The starting design was a nanobody modelled against a DUF4274 domain-containing protein from Bacillales. It sat mainly on its CDR2 loop, with CDR3 touching down alongside.

The target sequence: MENKDISLLEELLYNTNNEKTIRRIKNIDNPIILHCFAANYNWNNGFDIPNTILENKECDLGTGLLMFHYADGYRLLESPEEVSNSPLQEWRVFMLKLQNKIMNLTFKTQNISFSPELTKIQIFKLKKRNLNISDILIKKSPGNVIDIPKI

The starting nanobody: QVQLQESGGGLVQAGGSLRLSCAASGGTLSDYPMGWFRQAPGKEREFVAASGFLSKFGYYADSVRGRFTISRDNAKNTVYLEMNSLKPEDTAVYYCAAADDSGPNVESWFEGGFWGQGTQVTVSS

Structure prediction before any mutation:
Amino acid sequence: MENKDISLLEELLYNTNNEKTIRRIKNIDNPIILHCFAANYNWNNGFDIPNTILENKECDLGTGLLMFHYADGYRLLESPEEVSNSPLQEWRVFMLKLQNKIMNLTFKTQNISFSPELTKIQIFKLKKRNLNISDILIKKSPGNVIDIPKI
Amino acid sequence: QVQLQESGGGLVQAGGSLRLSCAASGGTLSDYPMGWFRQAPGKEREFVAASGFLSKFGYYADSVRGRFTISRDNAKNTVYLEMNSLKPEDTAVYYCAAADDSGPNVESWFEGGFWGQGTQVTVSS
Repeated sequence: MENKDISLLEELLYNTNNEKTIRRIKNIDNPIILHCFAANYNWNNGFDIPNTILENKECDLGTGLLMFHYADGYRLLESPEEVSNSPLQEWRVFMLKLQNKIMNLTFKTQNISFSPELTKIQIFKLKKRNLNISDILIKKSPGNVIDIPKI
Repeated sequence: QVQLQESGGGLVQAGGSLRLSCAASGGTLSDYPMGWFRQAPGKEREFVAASGFLSKFGYYADSVRGRFTISRDNAKNTVYLEMNSLKPEDTAVYYCAAADDSGPNVESWFEGGFWGQGTQVTVSS
């Protein structure tokens, strides 16, 4: 990743104007920049920006899987009804939409590998509660492992 | 066996900030959902914030949403609670907890959780 790209990530991540950030993310055509942005995003800043990443045509499956787990996808896998009934509407809507897009493989590419890093014990606990959990949500996604700068 | 030790409590003026820390020993924090709870005198221990295993998304009680932030430093085996815009109503003993359940279901935390000793936070008007 070039210094120009790191500077762009810093500018986007440190920008306090969400509307400006959303407009810029819509125009990003480099899937690696989208992935590195999602990996460094402060997930307590709401879901407008994550939704914008998800709806960018260049969003990779690996970026989708990263967002799924960083926004607590484990809870959706463990207790789907708790998520469906959650009063946290923005989180609920985002998570259910994202799960659906991953399950239906609606991403343009699968070139960035993300590993959820679930332990064998954690996977066992999930499958004990829900026997039909799809492997695509819990296993390493296809593609190349990229070096993610810490911003 | 995981053991948790809170620190960072103290006396602060209303509108001020504190950062609580919870250091773990005898286990790895990344293996557990982590949470913060608090107990004011004469009240039940109540949920404040929680974070899942891999999650960078925090869950918050309505009374603290937008003012408090839970975070982790897995390299230091430590979880934090950043508290801003503190109010006298935030006065309580704050407890760090680790549990098997990733949600804000307080019964699951009490049934299977590991708890620290607590740290006092006092907010004066």

Numbering runs sequentially along each chain, without an antibody scheme. All structures, and all verdicts on whether binding rose, fell or held, came from computation rather than measurement.

In CDR2, the binder's K56 and F57 formed backbone hydrogen bonds with target Y70, while its Y59 lay across target D72, R75, L88 and W91. Framework Y60 hydrogen-bonded to target N44, and CDR3 approached target E78. Every swap was in the binder, and each trial was compared with the parent sequence, meaning the best design up to that point.

In the first trial, predicted affinity for the F57E+Y59R variant dropped sharply. F57 had nestled among target W43, F47, A71 and W91, and Y59 had hydrogen-bonded to target D72. With both rings replaced by charged groups, no reliable pose emerged. Glutamate seemed ill suited to such a hydrophobic patch, although the swaps could not be judged separately.

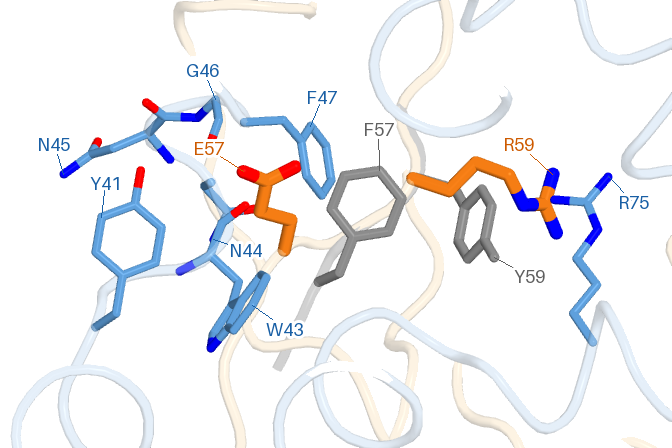
F57E+Y59R laid onto the earlier pose near target W43, F47 and R75, with old side chains gray, new ones orange and target residues blue. These views use one predicted model apiece and draw its polar contacts as dashes; some don't hold up in repeat predictions, and the text doesn't count them.

Now, when it came to K56A, modelled binding got much worse. The lysine had rested against target W43 and Y70 and hydrogen-bonded to the backbone of target A39. Alanine left the placement uncertain. It could still offer a backbone in principle, so the long, positively tipped side chain probably mattered.

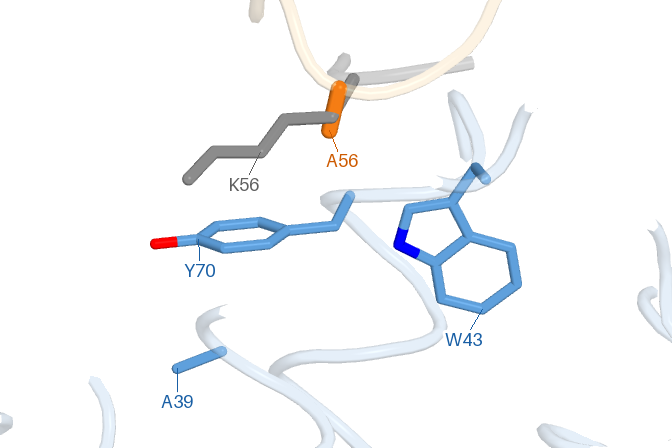
K56A beside target A39, W43 and Y70.

The computed effect of Y59N+D100L on affinity was strongly detrimental, and no dependable complex was found. Binder D100, in CDR3, had made no steady contact, which cast suspicion on position 59. Asparagine can hydrogen-bond, but lacks the ring that had covered target L88 and W91.

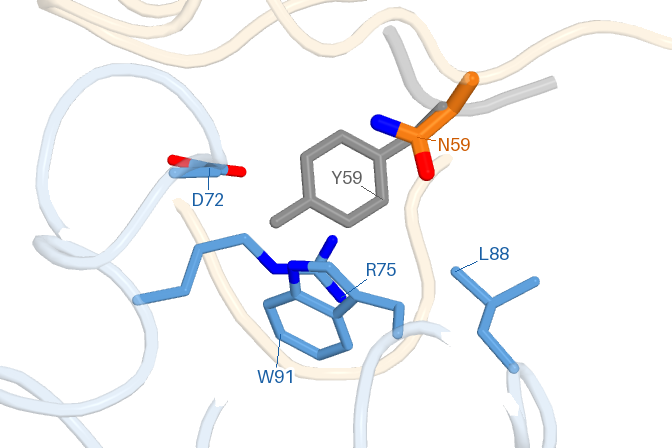
Y59N with target D72, R75, L88 and W91.

With F53D+F57Y, binding was likely to be far poorer. F53 had leaned on target Y74 and Q122, and the variant had no clear docking position. Aspartate may have been repelled by target E78, or the tyrosine hydroxyl may have fitted badly among the hydrophobic residues around binder position 57.

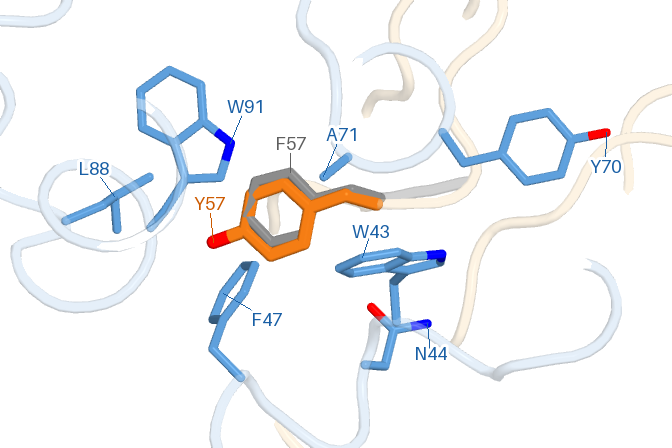
F57Y among target W43, F47, A71 and W91.

Against the parent sequence, L54F+S55R was predicted to be weaker. L54 had touched target L118, while S55 had tucked against target D72 and hydrogen-bonded to the backbone of target Y70. Arginine might look attractive beside an aspartate, but the pose became uncertain, perhaps for lack of room.

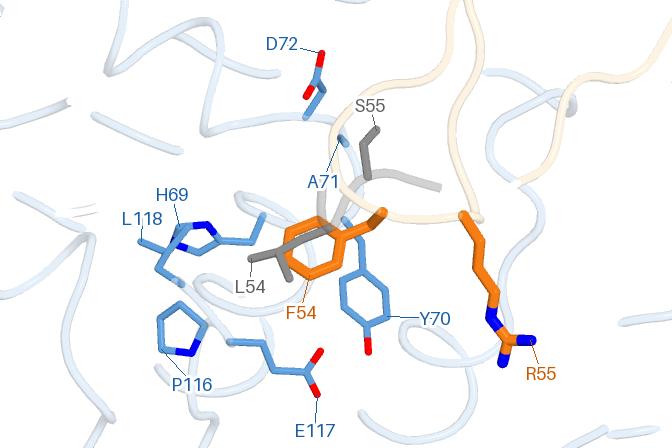
L54F+S55R near target Y70, D72 and L118.

Predicted affinity for S55T also went down, again without a trustworthy pose. Threonine keeps the hydroxyl and adds only a methyl group. Together with the arginine variant, this suggested that serine's small size mattered against target Y70 and D72.

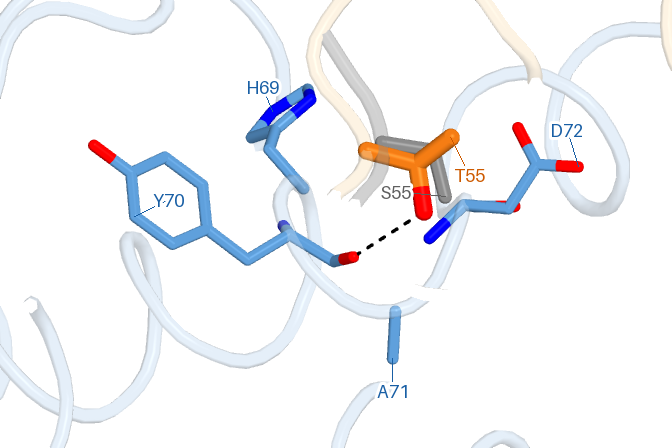
S55T beside target H69, Y70, A71 and D72.

As for L54F alone, computed binding stayed about where it was. The ring traded leucine's contact with target L118 for target H69 and E117, apparently an even exchange. That made S55R the likelier cause of the earlier pair's decline.

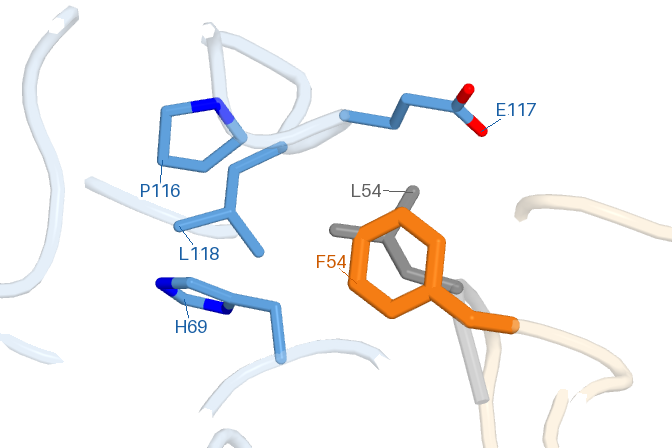
L54F near target H69, E117 and L118.

From S102V, in CDR3, essentially no effect on affinity was expected. Serine had hydrogen-bonded to target E78, whereas valine only grazed target R75, E78 and E82. That hydrogen bond thus seemed dispensable, and the starting design remained the parent sequence.

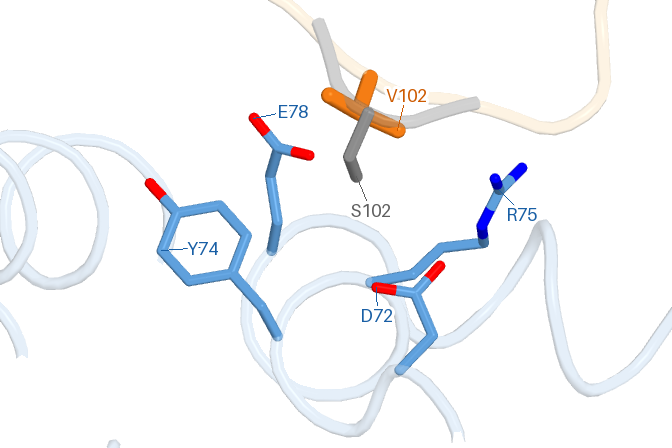
S102V near target Y74, R75 and E78.

With F53R, binding was likely to be much better. Arginine gave up phenylalanine's contact with target Q122, but still lay against target Y74 and added a salt bridge to target E78. Its long side chain could supply both packing and a complementary charge, plausibly valuable where the binder's own acidic D101 sat close to that glutamate. This variant became the parent sequence.

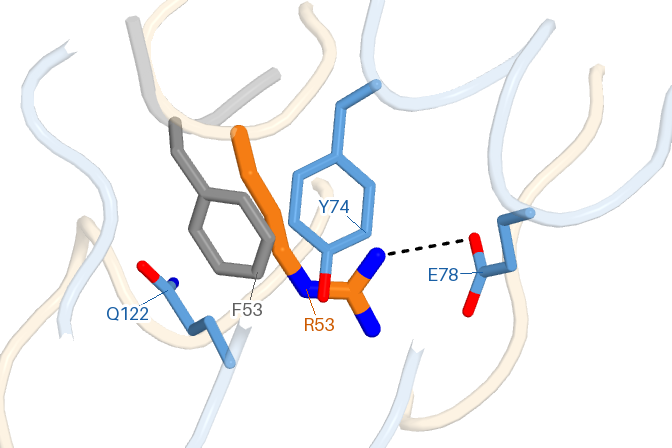
F53R with target Y74, E78 and Q122.

Compared with that new parent sequence, P33S+P104L was modelled as weaker. Position 33, in CDR1, had no steady contact before or after. In CDR3, P104 had only brushed target R75 and E82, while leucine pressed against both, plus target V83 and W91. Binder S102 gained contacts with target R75 and E82 too. However, binder Y59 lost its hold on target D72 and W91, so CDR3 may have advanced at the expense of CDR2.

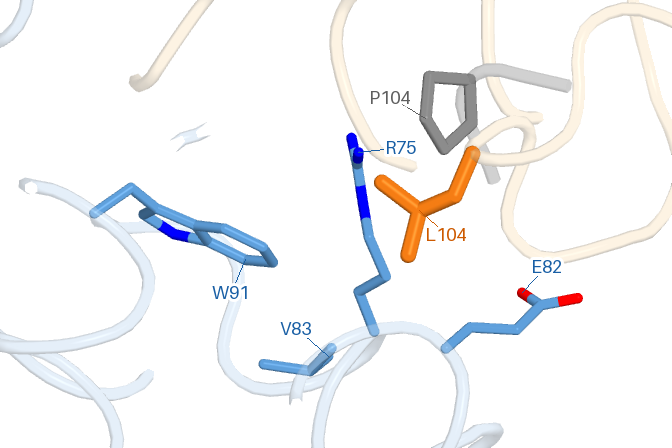
P104L with target R75, E82, V83 and W91.

Predicted affinity for P104L alone fell as well, so P33S was not needed for a decline. Leucine made the same contacts, and binder S102 hydrogen-bonded to target E82 and R75. Meanwhile, the binder's Y59 and S55 lost hydrogen bonds to target D72, its L54 left target L118, and its D101 came near the like-charged target E82. Extra packing apparently did not repay those disturbances.

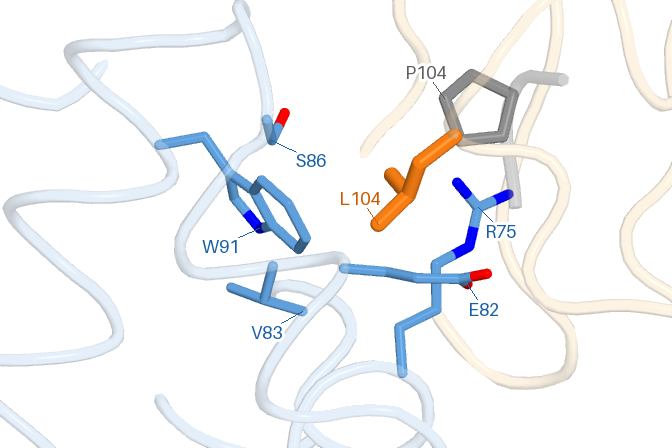
P104L near target R75, E82, V83, S86 and W91.

Turning to Y59K+S102D, modelled binding got far worse, with no settled pose. In the parent sequence, Y59 hydrogen-bonded to both target D72 and R75. Lysine removed the ring and risked repulsion from that arginine, while aspartate put a negative charge where serine had bonded to target E78. Either could have hurt.

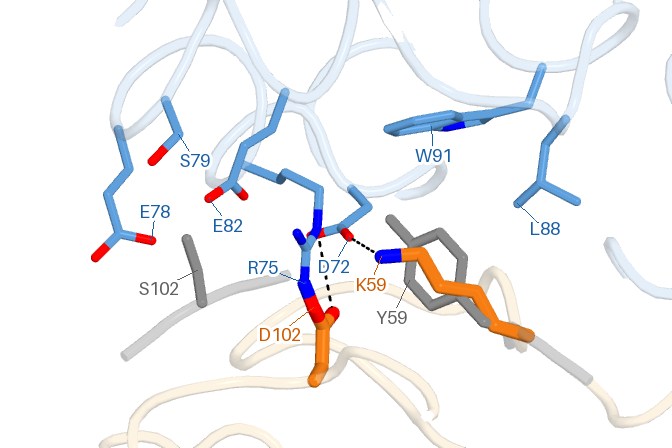
Y59K+S102D near target D72, R75, E78 and W91.

The predicted effect of Y59H+S102G was severely detrimental, and this variant could not be placed reliably either. Histidine's smaller ring may not have spanned target D72, R75, L88 and W91 as tyrosine had. Glycine removed the hydroxyl that had bonded to target E78 and may have loosened CDR3. Since valine had been tolerated at 102, position 59 was the stronger suspect.

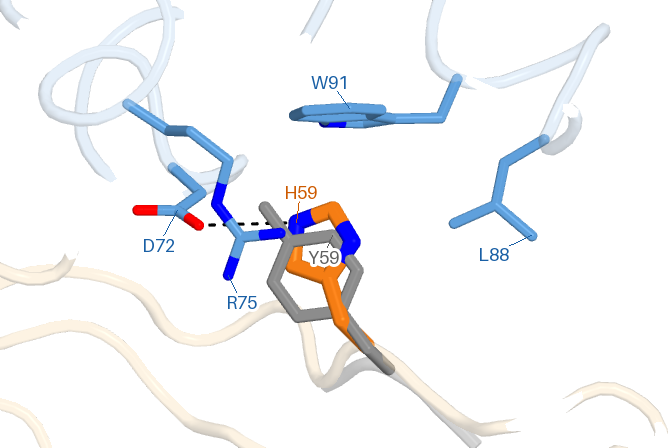
Y59H with target D72, R75, L88 and W91.

With L54F+P104N, binding was expected to be comparable. Phenylalanine kept the contacts that leucine now made with target E117 and L118, and added target Y74 and Q122. Asparagine hydrogen-bonded to target R75 and rested on target E82, and binder D101 no longer sat close to target E78. These changes looked helpful, so the contacts did not explain the flat result. The parent sequence stayed.

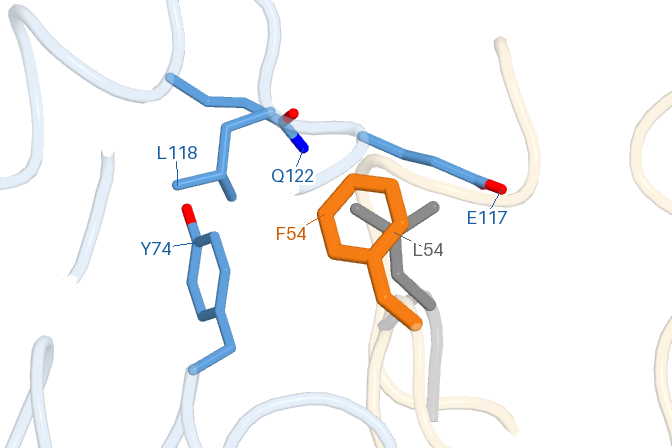
L54F with target Y74, E117, L118 and Q122.

Set against the parent sequence, K56E was computed to be much weaker. Lysine had lain along target Y70, their backbones hydrogen-bonded, and with glutamate no convincing pose remained. As with alanine, losing lysine's length and positive charge was a plausible cause.

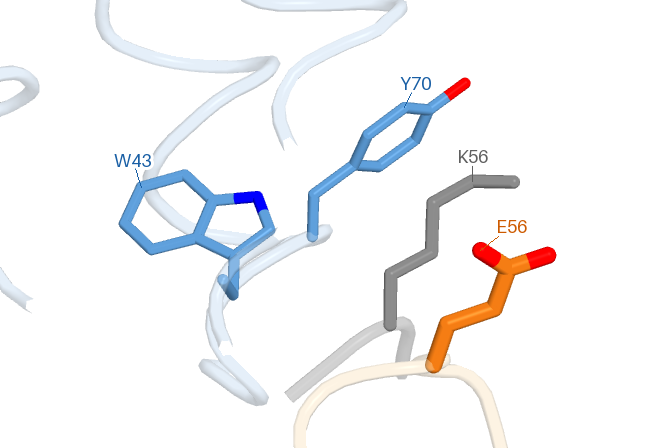
K56E beside target W43 and Y70.

Predicted affinity for S102A+P104L went up. Alanine gave up serine's hydrogen bond to target E78 and bonded through its backbone to target R75. Leucine lay against target R75, E82 and W91, with a backbone hydrogen bond to E82, and binder D100 gained a salt bridge to target K125. This time, binder Y59 kept its contacts. Removing the serine hydroxyl may have let leucine settle without disturbing CDR2, but S102A was never tried alone, so the gain belonged to the pair. Both swaps were kept.

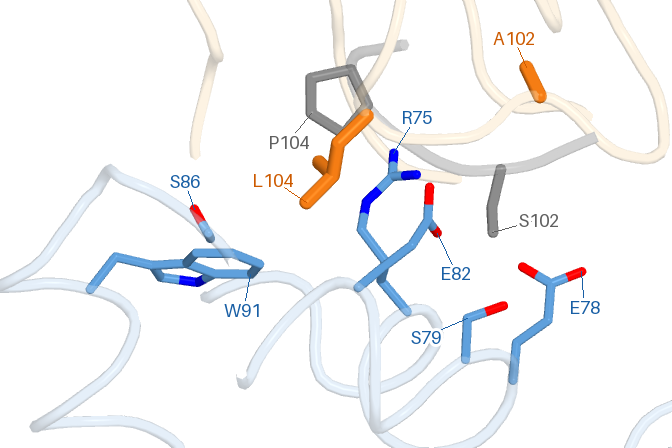
S102A+P104L near target R75, E78, E82 and W91.

The best design overall therefore carried F53R+S102A+P104L. It had a confidently modelled interface and was predicted to bind far better than the starting design.

Its sequence: QVQLQESGGGLVQAGGSLRLSCAASGGTLSDYPMGWFRQAPGKEREFVAASGRLSKFGYYADSVRGRFTISRDNAKNTVYLEMNSLKPEDTAVYYCAAADDAGLNVESWFEGGFWGQGTQVTVSS

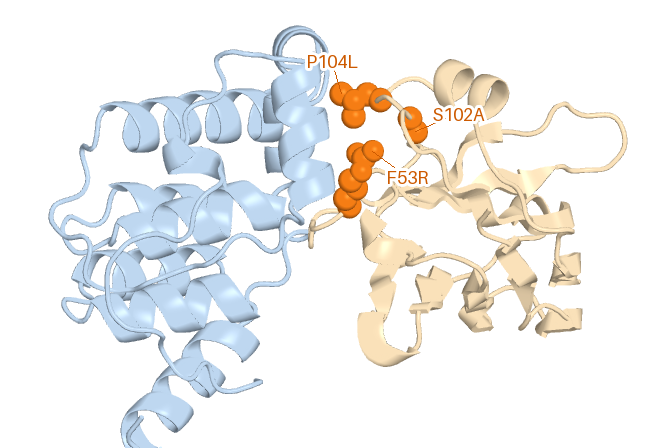
The whole final complex, with the target pale blue, the binder pale orange and side chains differing from the start as orange spheres.

So what did this target want from a binder? The predictions favored an intact CDR2 core: a small serine at 55 against target Y70 and D72, lysine at 56 along target W43 and Y70, phenylalanine at 57 against target W43, F47 and W91, and tyrosine at 59 combining ring packing with hydrogen bonds to target D72 and R75. Every variant that altered this core was predicted to bind worse, although positions 57 and 59 were only changed alongside other swaps.

Around the core, the predictions favored arginine at 53, to lie on target Y74 and pair with target E78, and accepted either leucine or phenylalanine at 54. In CDR3 they favored leucine at 104 when accompanied by alanine at 102, with the binder's D100 and D101 meeting target K125 and R129. They argued against bulk at 55, a short or acidic side chain at 56, replacing the rings at 57 and 59, and any new CDR3 contact that cost CDR2 its hold on target D72.